# Shaping an antibody Fv against an acidic face of CyaY

The antibody Fv studied here covers a glutamate-rich surface of the iron donor protein CyaY, where a helix runs through a loop into neighbouring strands. A few nonpolar side chains lie among the negative charges.

CyaY sequence: MLDETTFRRESDRALEALKQSLIAAEEESEAFEAEENNGVLNILFEDGTSKFVLTPNTPVRQLWISATSTSFKLEWSESASAFVLPKTGEDLKTLTQRLLREHLNDATITLA

Starting Fv: VH: QITLKESGPTLVKPTQTLTLTCTFSGFKLSFKSVLISWIRQPPGKALEWLASINVDDEKYYNPSLKSRLTVTKDTSKNQVVLTMTNMDPVDTATYYCARARHGRFNYWGQGTLVTVSS VL: DIQMTQSPSSLSTSVGDRVTITCRASQDISKKLAWYQQKPGKAPKLLIYDASYLRSGVASRFSGSGSGTDFTFTISSLQPEDVATYFCQQTYSILATFGQGTKLEIK

The predicted pose of the binder on its target:
């Protein structure tokens, strides 16, 4: 299990990098908006009611994504040096991109 | 595609009130972070932000000009209207309508030159 | 009110030269700075946001750097089509303020 200091550092880094990728994608898309509040990253959608919530869960050393009615729990991979979804191996950015494409029915959304 | 276009008078007399309309298309005002803004530029001089408005009707004004400015919107017409009172020759400028997101102006209208003279 | 001061006010240089323009904020604005290009008779065009990120479609010869109060805009190799006025804008406050601009000309 990753030590707490390393988990906080790596989760903050991952969420900040994702936030910057989302903001860059907003230049090309009018469909979503990234908003951070107190260490929680939200992705808001045009309908005003749906959102994705991304938050670190320090006690279990996981990054959690709540995407509509489904949640995803990413774990630190030493080999990837990244948080990944164990079931698929997707890192935070790859997973978020897939979830956005599915939610918006738009395969052109790209997170750099 | 996102477009913005300014319309209104090109000549006003000192002391008159200027009313400019921005008509936009290709997007809706759906997020609080999206602002429709008015920015002016005197010939050969710096840009000066005037006012902004968002979907929730939150309005922001340049503090040095606030007493002279009013910004309103008509969402059904995709329009934002700027009113500036007590015009003076120093207010001669090109007036731009622009769309801002995250504090930066990523789409601009072509601008309209407003001349203030007797 | 956050004041933005640009330097120089004008610059005349040769095609292929490196161009450097600086922008200073009157207070710490973190990396919340944008750079615009404006050609005569045209509306401004956003080139760089958050100090260093190129907007999609902007040529790679343009770059930006800085944080806090001091920021730099660079054209690595000046091209004829880069003749324009360039200006910075702080994006830290919703009360936007702009630098006075730098007029770039070719000798």
């Amino acid at each position: 299990m990753l030590d707490e200091t390393t988990f906080r550092r790596e989760s903050d880094r991952a969420l900040e990098a994702l936030k910057q990728s989302l903001i860059a994608a907003e230049e090309e898309s009018e469909a979503f908006e990234a908003e951070e509040n107190n260490g929680v990253l939200n992705i808001l959608f045009e309908d005003g009611t749906s959102k994705f919530v991304l938050t670190p869960n320090t006690p279990v050393r996981q990054l959690w994504i709540s995407a509509t009615s489904t949640s995803f729990k990413l774990e630190w991979s030493e080999s990837a040096s990244a948080f990944v979804l164990p079931k698929t191996g997707e890192d935070l950015k790859t997973l978020t991109q897939r979830l956005l494409r599915e939610h918006l029915n738009d395969a052109t959304i790209t997170l750099a | 595609q996102i477009t913005l276009k300014e319309s209104g008078p090109t000549l006003v007399k000192p002391t008159q009130t200027l009313t400019l309309t921005c008509t936009f298309s290709g997007f809706k005002l759906s997020f609080k972070s999206v602002l429709i803004s008015w920015i002016r530029q005197p010939p050969g001089k710096a840009l000066e932000w005037l006012a902004s408005i968002n979907v929730d009707d939150e309005k922001y004004y340049n503090p040095s000009l606030k007493s002279r400015l009013t910004v309103t919107k008509d969402t059904s017409k995709n329009q934002v209207v700027l009113t500036m009172t007590n015009m003076d020759p120093v207010d001669t400028a090109t007036y731009y309508c622009a769309r801002a997101r995250h504090g930066r102006f990523n789409y601009w209208g072509q601008g309209t030159l407003v001349t203030v003279s007797s | 009110d956050i004041q933005m001061t640009q330097s120089p006010s004008s610059l005349s240089t040769s095609v292929g030269d490196r161009v450097t323009i600086t922008c200073r904020a009157s207070q710490d604005i973190s990396k919340k700075l944008a750079w615009y290009q404006q050609k005569p008779g045209k509306a401004p065009k956003l080139l760089i946001y958050d100090a260093s990120y190129l907007r999609s479609g902007v040529a790679s010869r343009f770059s930006g750097s800085g944080s806090g109060t001091d920021f730099t805009f660079t054209i690595s190799s000046l091209q004829p089509e880069d003749v324009a006025t360039y200006f910075c804008q702080q994006t830290y406050s919703i009360l936007a303020t702009f630098g006075q601009g730098t007029k770039l000309e070719i000798k």

All structures and binding effects are computed rather than measured. Antibody residues are labelled heavy or light and numbered sequentially along each chain, while unlabelled residues belong to CyaY.

At the start, heavy F31 in CDR-H1 rests against A31, F32, E33, L44, F45 and E46. In CDR-H3, heavy R99, R101 and R104 form salt bridges with target glutamates, and heavy H102 touches I23 and hydrogen-bonds to E26. Each design below is made from, and compared with, the best so far, called the working design.

## 1. Heavy F31→H

With heavy F31→H, the binder likely ranks below the starting Fv. Histidine keeps a ring but is smaller and more polar, which may suit the patch around L44 and F45 poorly. The variant cannot be placed reliably on CyaY, so its contacts are unknown.

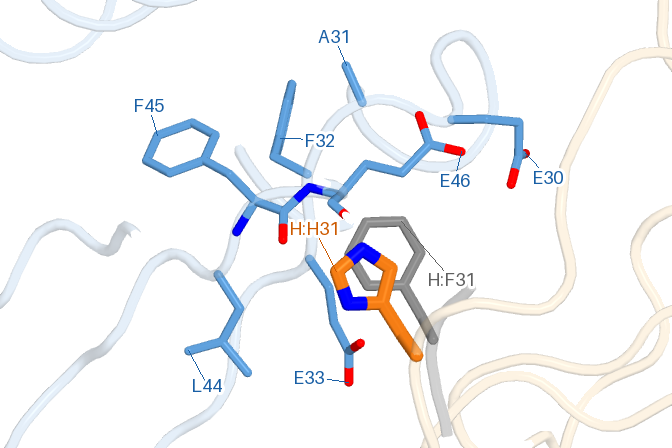
Heavy F31→H, with the old side chain gray, the new one orange, and target E30, A31, F32, E33, L44, F45 and E46 blue. Throughout, dashed lines are the polar contacts of just the one model drawn; the discussion ignores those that don't recur across predictions.

## 2. Heavy S30→K/F31→R/H102→I

Predicted affinity for the heavy S30→K/F31→R/H102→I variant goes down. Positive charge might seem suited to this surface, but the substitutions remove the phenyl ring and the side chains that hydrogen-bond to E46 and E26. No dependable pose emerges, and the loss cannot be assigned to any one change.

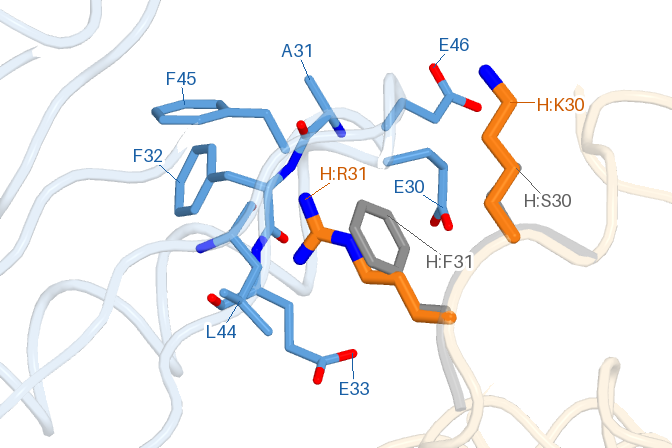
Heavy S30→K/F31→R, laid onto the earlier design's pose, beside target E30 to E33 and L44 to E46.

## 3. Heavy K28→N/H102→L/R104→F

Following heavy K28→N/H102→L/R104→F, CyaY is expected to be bound less well than by the working design. Heavy K28 only grazes E46, but leucine cannot reproduce the histidine's hydrogen bond to E26, nor phenylalanine the arginine's salt bridge to E27. Those losses may matter, though the new pose is too uncertain to tell. The starting Fv remains the working design.

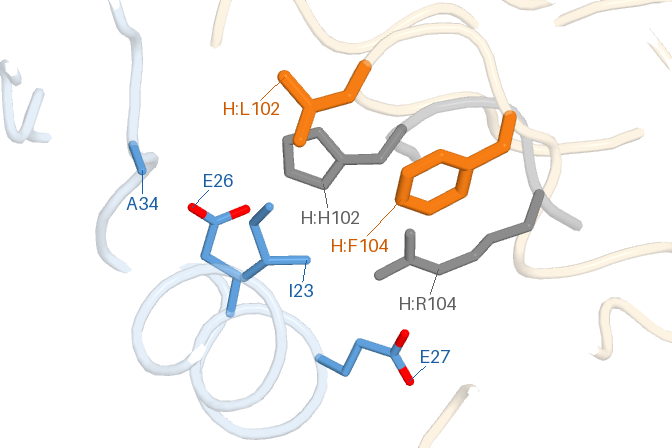
Heavy H102→L/R104→F near target I23, E26, E27 and A34.

## 4. Light I94→P

With light I94→P, the binder likely ranks above the working design. Neither residue makes steady contact with CyaY from this CDR-L3 position, so proline may act indirectly, perhaps by restricting the loop. Elsewhere, light Y49 settles against E27, and hydrogen bonds form from the heavy S33 backbone to E33 and from heavy R101 to the S29 backbone. Salt bridges from heavy R101 to E33 and light R55 to E27 disappear. The proline is carried forward.

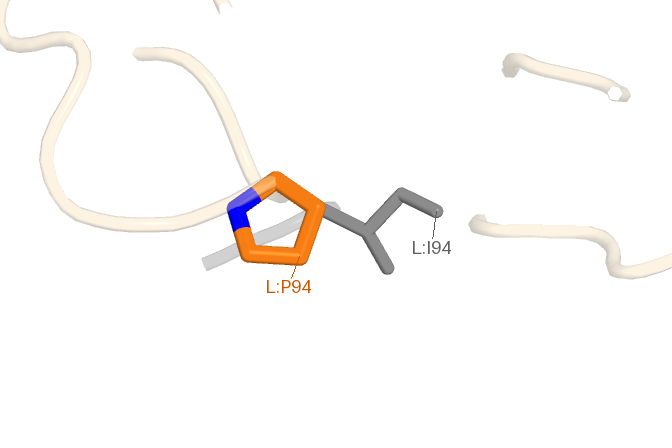
Light I94→P, with no target residue close enough to draw.

## 5. Heavy R99→K/H102→R

Predicted affinity for the heavy R99→K/H102→R variant goes up. Lysine preserves the salt bridge to E30. Heavy R102 still touches I23, replaces the hydrogen bond to E26 with a salt bridge, and reaches the backbone of A34. The two bridges lost in design 4 also return. A long cation plausibly suits this acidic spot, but neither substitution is tested alone. Both are kept.

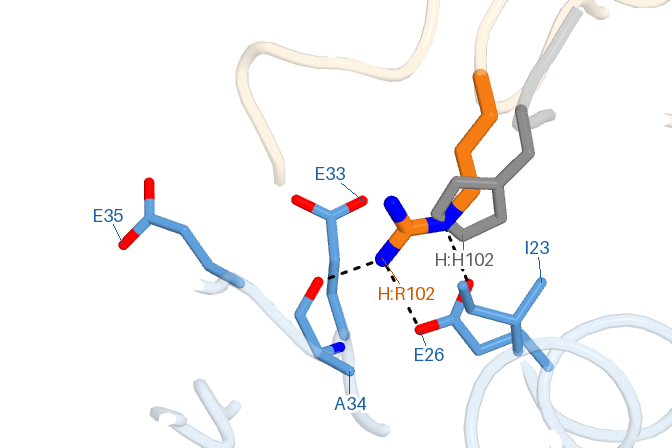
Heavy H102→R among target I23, E26, E33, A34 and E35.

## 6. Heavy F31→Y

Following heavy F31→Y, the target is predicted to be bound more weakly. Tyrosine retains most of the packing, apart from that on A31, and hydrogen-bonds to the backbones of E30, A31, F32 and E46. Extra bonds need not help: burying a hydroxyl strips away its water and takes up room, which may cost more than the bonds repay. Phenylalanine stays.

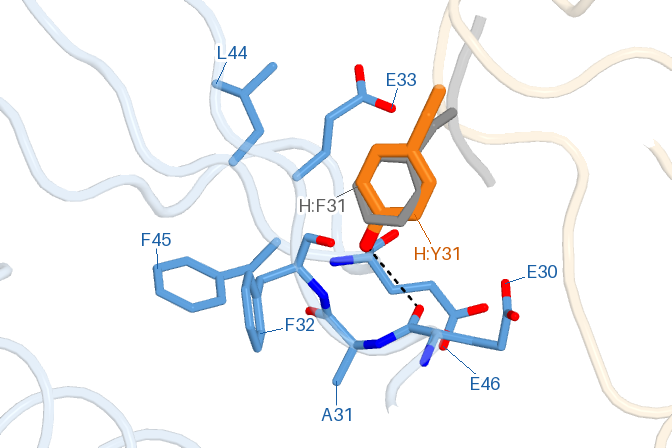
Heavy F31→Y against target E30 to E33 and L44 to E46.

## 7. Heavy K99→R/R102→H / light K31→N

With heavy K99→R/R102→H / light K31→N, the binder likely ranks below the working design. Heavy R99 holds the E30 bridge, while heavy H102 returns to packing and hydrogen bonding at E26, giving up the salt bridge and the bond to A34. Light position 31, in CDR-L1, has no lasting target contact either way. The result agrees with design 5, although the light substitution may contribute. None is kept.

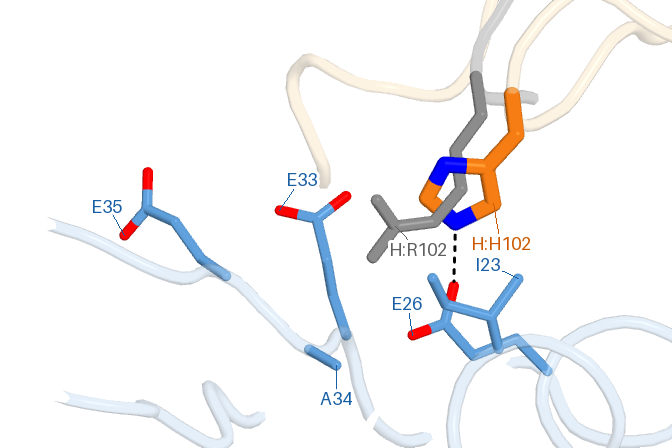
Heavy R102→H beside target I23, E26, E33, A34 and E35.

## 8. Heavy S33→N

Predicted affinity for the heavy S33→N variant rises. Serine at this CDR-H1 position already hydrogen-bonds to target E33. Asparagine does too, while also packing against that glutamate and bonding to it through its own backbone. This fuller engagement seems to outweigh the loss of the bridge from light R55 to E27. Asparagine joins the working design.

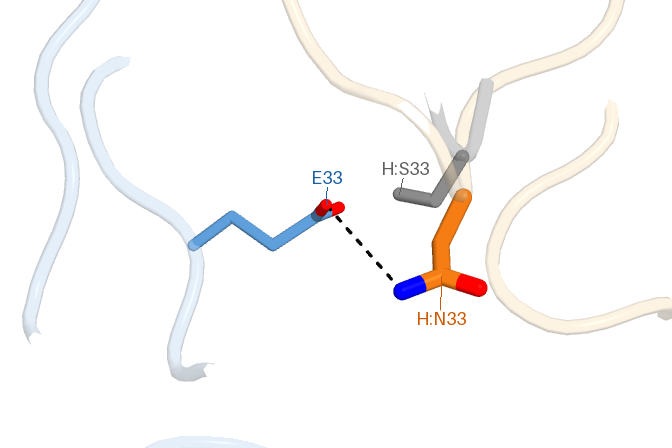
Heavy S33→N next to target E33.

## 9. Heavy F31→L

Following heavy F31→L, CyaY is expected to be bound far less well. Leucine touches the same patch except for A31. Heavy R101 loses its links to E33 and the S29 backbone, and new contacts from heavy S30, N106 and Y107 do not appear to compensate. Hydrophobicity alone seems insufficient, perhaps because a branched side chain cannot fill the space as a flat ring does. The substitution is dropped.

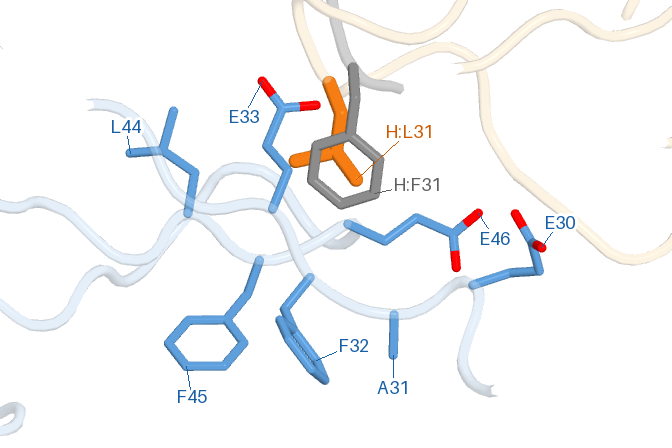
Heavy F31→L against target E30 to E33 and L44 to E46.

## 10. Heavy K99→R/R102→H/R104→W

With heavy K99→R/R102→H/R104→W, the binder likely ranks above the working design. Heavy W104 gives up the salt bridge to E27 and lies against I23, which light Y49 now touches too. Heavy R99 maintains the E30 bridge, and heavy H102 packs against I23 and E26, holding the latter by a hydrogen bond in place of a salt bridge. Heavy N33 gains a bond to E35, while several backbone hydrogen bonds are lost.

The first two substitutions also appear in the lower-ranked design 7, which points to tryptophan covering nonpolar I23 as the benefit. The backgrounds differ, however, so this remains an inference. All three are carried forward.

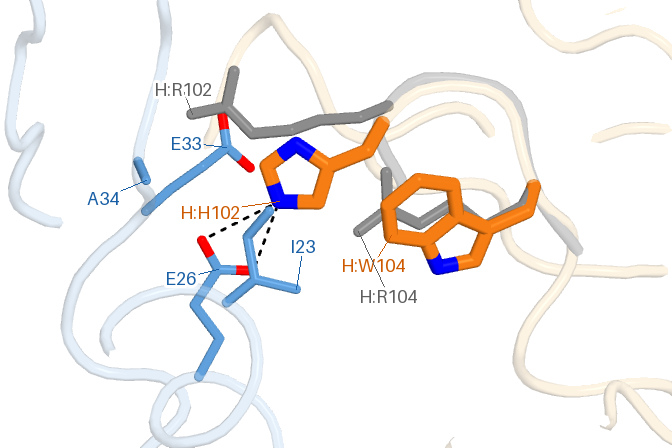
Heavy R102→H/R104→W, with the old binder laid onto the new pose, near target I23, E26, E33 and A34.

## 11. Heavy K32→R/R99→H / light Y53→T

Predicted affinity for the heavy K32→R/R99→H / light Y53→T variant falls sharply. Heavy R32 loses the lysine's salt bridge to E35 despite having the same charge. Heavy H99, shorter and mostly neutral, offers E30 only a hydrogen bond. In CDR-L2, light T53 lacks the tyrosine's contact with Q20. Any of these losses could contribute, and the working design stands.

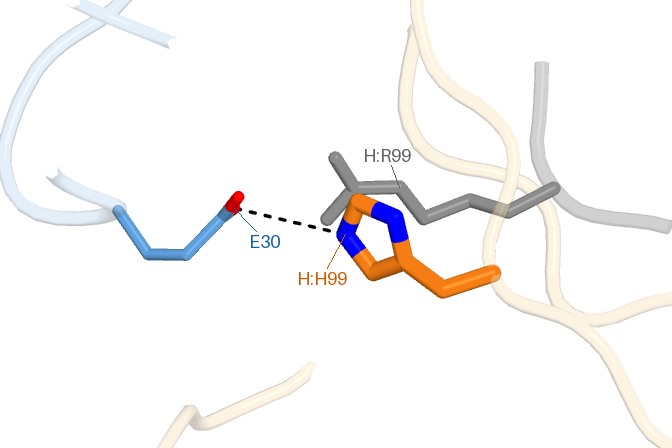
Heavy R99→H beside target E30.

## 12. Heavy H102→W

Following heavy H102→W, the target is predicted to be bound much more weakly. Tryptophan keeps the I23 contact and the hydrogen bond to E26, but trades packing on E26 for K19 and A34. Its bulk may fit poorly with heavy W104 also on I23, though the contacts do not explain so large a drop. Histidine stays.

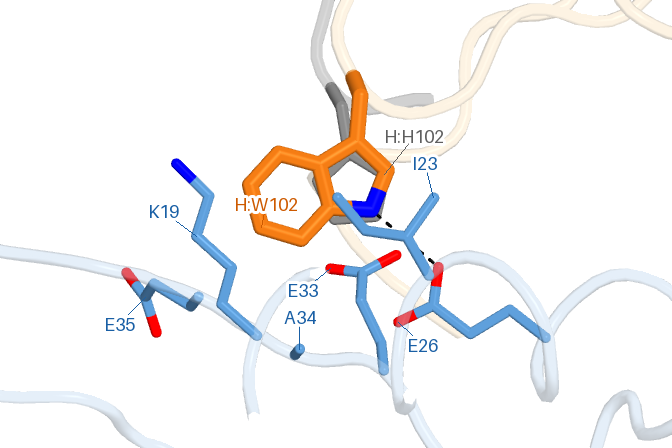
Heavy H102→W among target K19, I23, E26, E33, A34 and E35.

## 13. Heavy V34→M

With heavy V34→M, the binder likely ranks alongside the working design. Valine at this CDR-H1 position only brushes E33, and the longer methionine merely skims E30 and E33. Heavy R101 gains a bond to the F32 backbone and heavy H102 meets E33, without evident benefit. The position seems peripheral, and valine is retained.

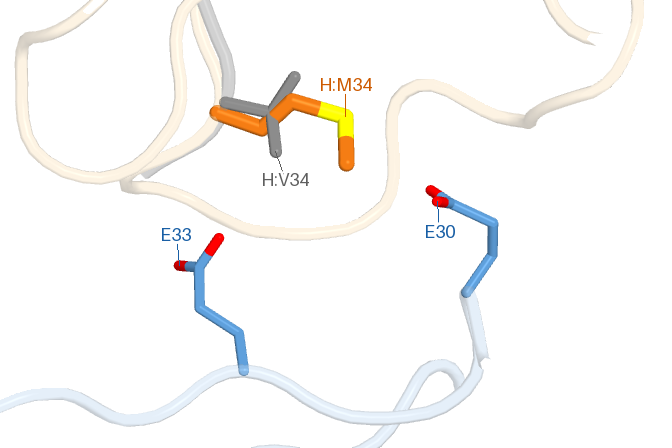
Heavy V34→M near target E30 and E33.

## 14. Heavy N33→S

Predicted affinity for the heavy N33→S variant stays about the same. Serine keeps a hydrogen bond to E33 but loses the packing there and the bond to E35. New contacts from heavy H102 to E33 and heavy R101 to the F32 backbone may compensate. Asparagine's advantage in design 8 therefore seems to depend on its surroundings. The working design keeps it.

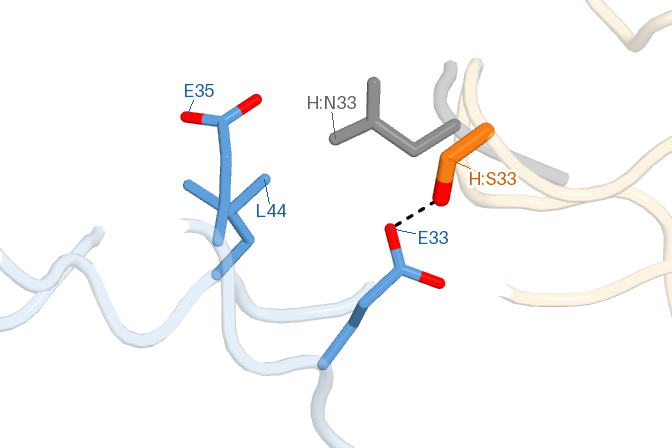
Heavy N33→S beside target E33, E35 and L44.

## 15. Heavy H102→Y

Following heavy H102→Y, CyaY is expected to be bound less well. Tyrosine preserves the histidine's contacts, adds packing on E33 and A34, and bonds to the A34 backbone, while framework residue heavy I2 loses touch with E30. As with tryptophan, a larger ring may disturb the fit even as it reaches more of the target. It is not adopted.

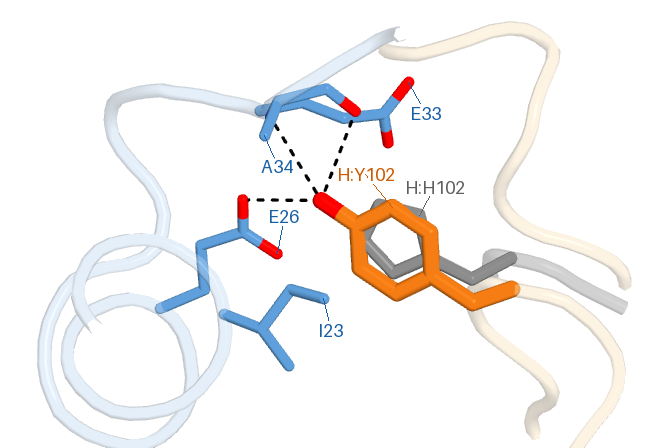
Heavy H102→Y among target I23, E26, E33 and A34.

## 16. Heavy S30→D/N106→Y

With heavy S30→D/N106→Y, the binder likely ranks below the working design. Both original residues make only glancing contact at this stage. Heavy Y106 in CDR-H3 now leans on E27, as does heavy Y107, but heavy D30 in CDR-H1 puts a negative charge near E46. Repulsion is a plausible cause, though the two effects are not separated. Neither substitution is kept.

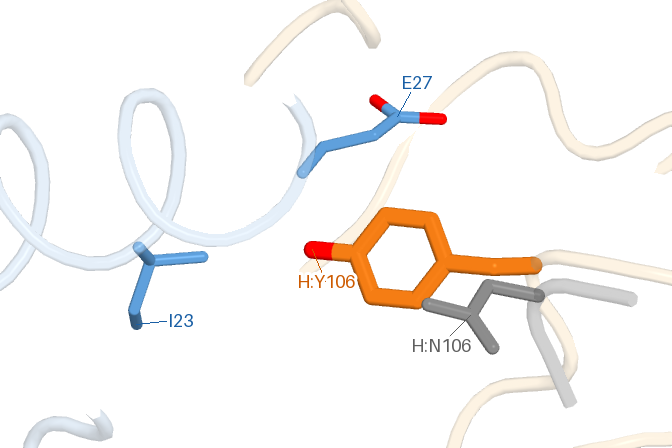
Heavy N106→Y near target I23 and E27.

## What CyaY wants from a binder

Design 10 is the best overall, with a confidently modelled interface and predicted binding far better than the starting Fv's. It differs from the start by heavy S33→N/R104→W and light I94→P.

Its sequence: VH: QITLKESGPTLVKPTQTLTLTCTFSGFKLSFKNVLISWIRQPPGKALEWLASINVDDEKYYNPSLKSRLTVTKDTSKNQVVLTMTNMDPVDTATYYCARARHGWFNYWGQGTLVTVSS VL: DIQMTQSPSSLSTSVGDRVTITCRASQDISKKLAWYQQKPGKAPKLLIYDASYLRSGVASRFSGSGSGTDFTFTISSLQPEDVATYFCQQTYSPLATFGQGTKLEIK

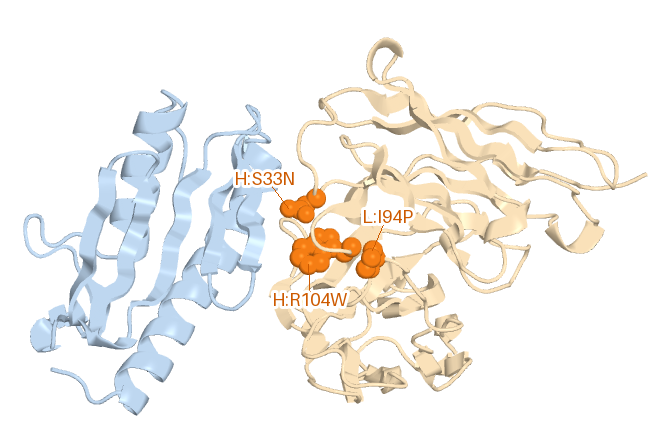
The whole complex, with CyaY pale blue, the Fv pale orange and side chains that differ from the start as orange spheres.

The predictions favor phenylalanine at heavy 31, against the patch around F32, L44 and F45, over histidine, tyrosine or leucine. They also favor nonpolar cover for I23, supplied here by heavy W104, heavy H102 and light Y49. At heavy 102, the preferred side chain engages E26 without a bulky ring: histidine in the best design, or arginine alongside heavy K99 in another background.

Around this packing, the favored design pairs positive side chains with glutamates: heavy K32 with E35, heavy R99 with E30, heavy R101 with E26, E30 and E33, and light R55 with E27. A small hydrogen-bonding residue serves at heavy 33, light D50 and Y53 meet target Q20, and proline at light 94 appears to help indirectly.

The predictions argue against replacing heavy F31 or enlarging the ring at heavy 102. Less certainly, they disfavor an acid beside E46 and the combined loss of the E30 and E35 bridges and the Q20 packing. On this surface, they reward side chains that fit more reliably than they reward extra charge or extra contacts.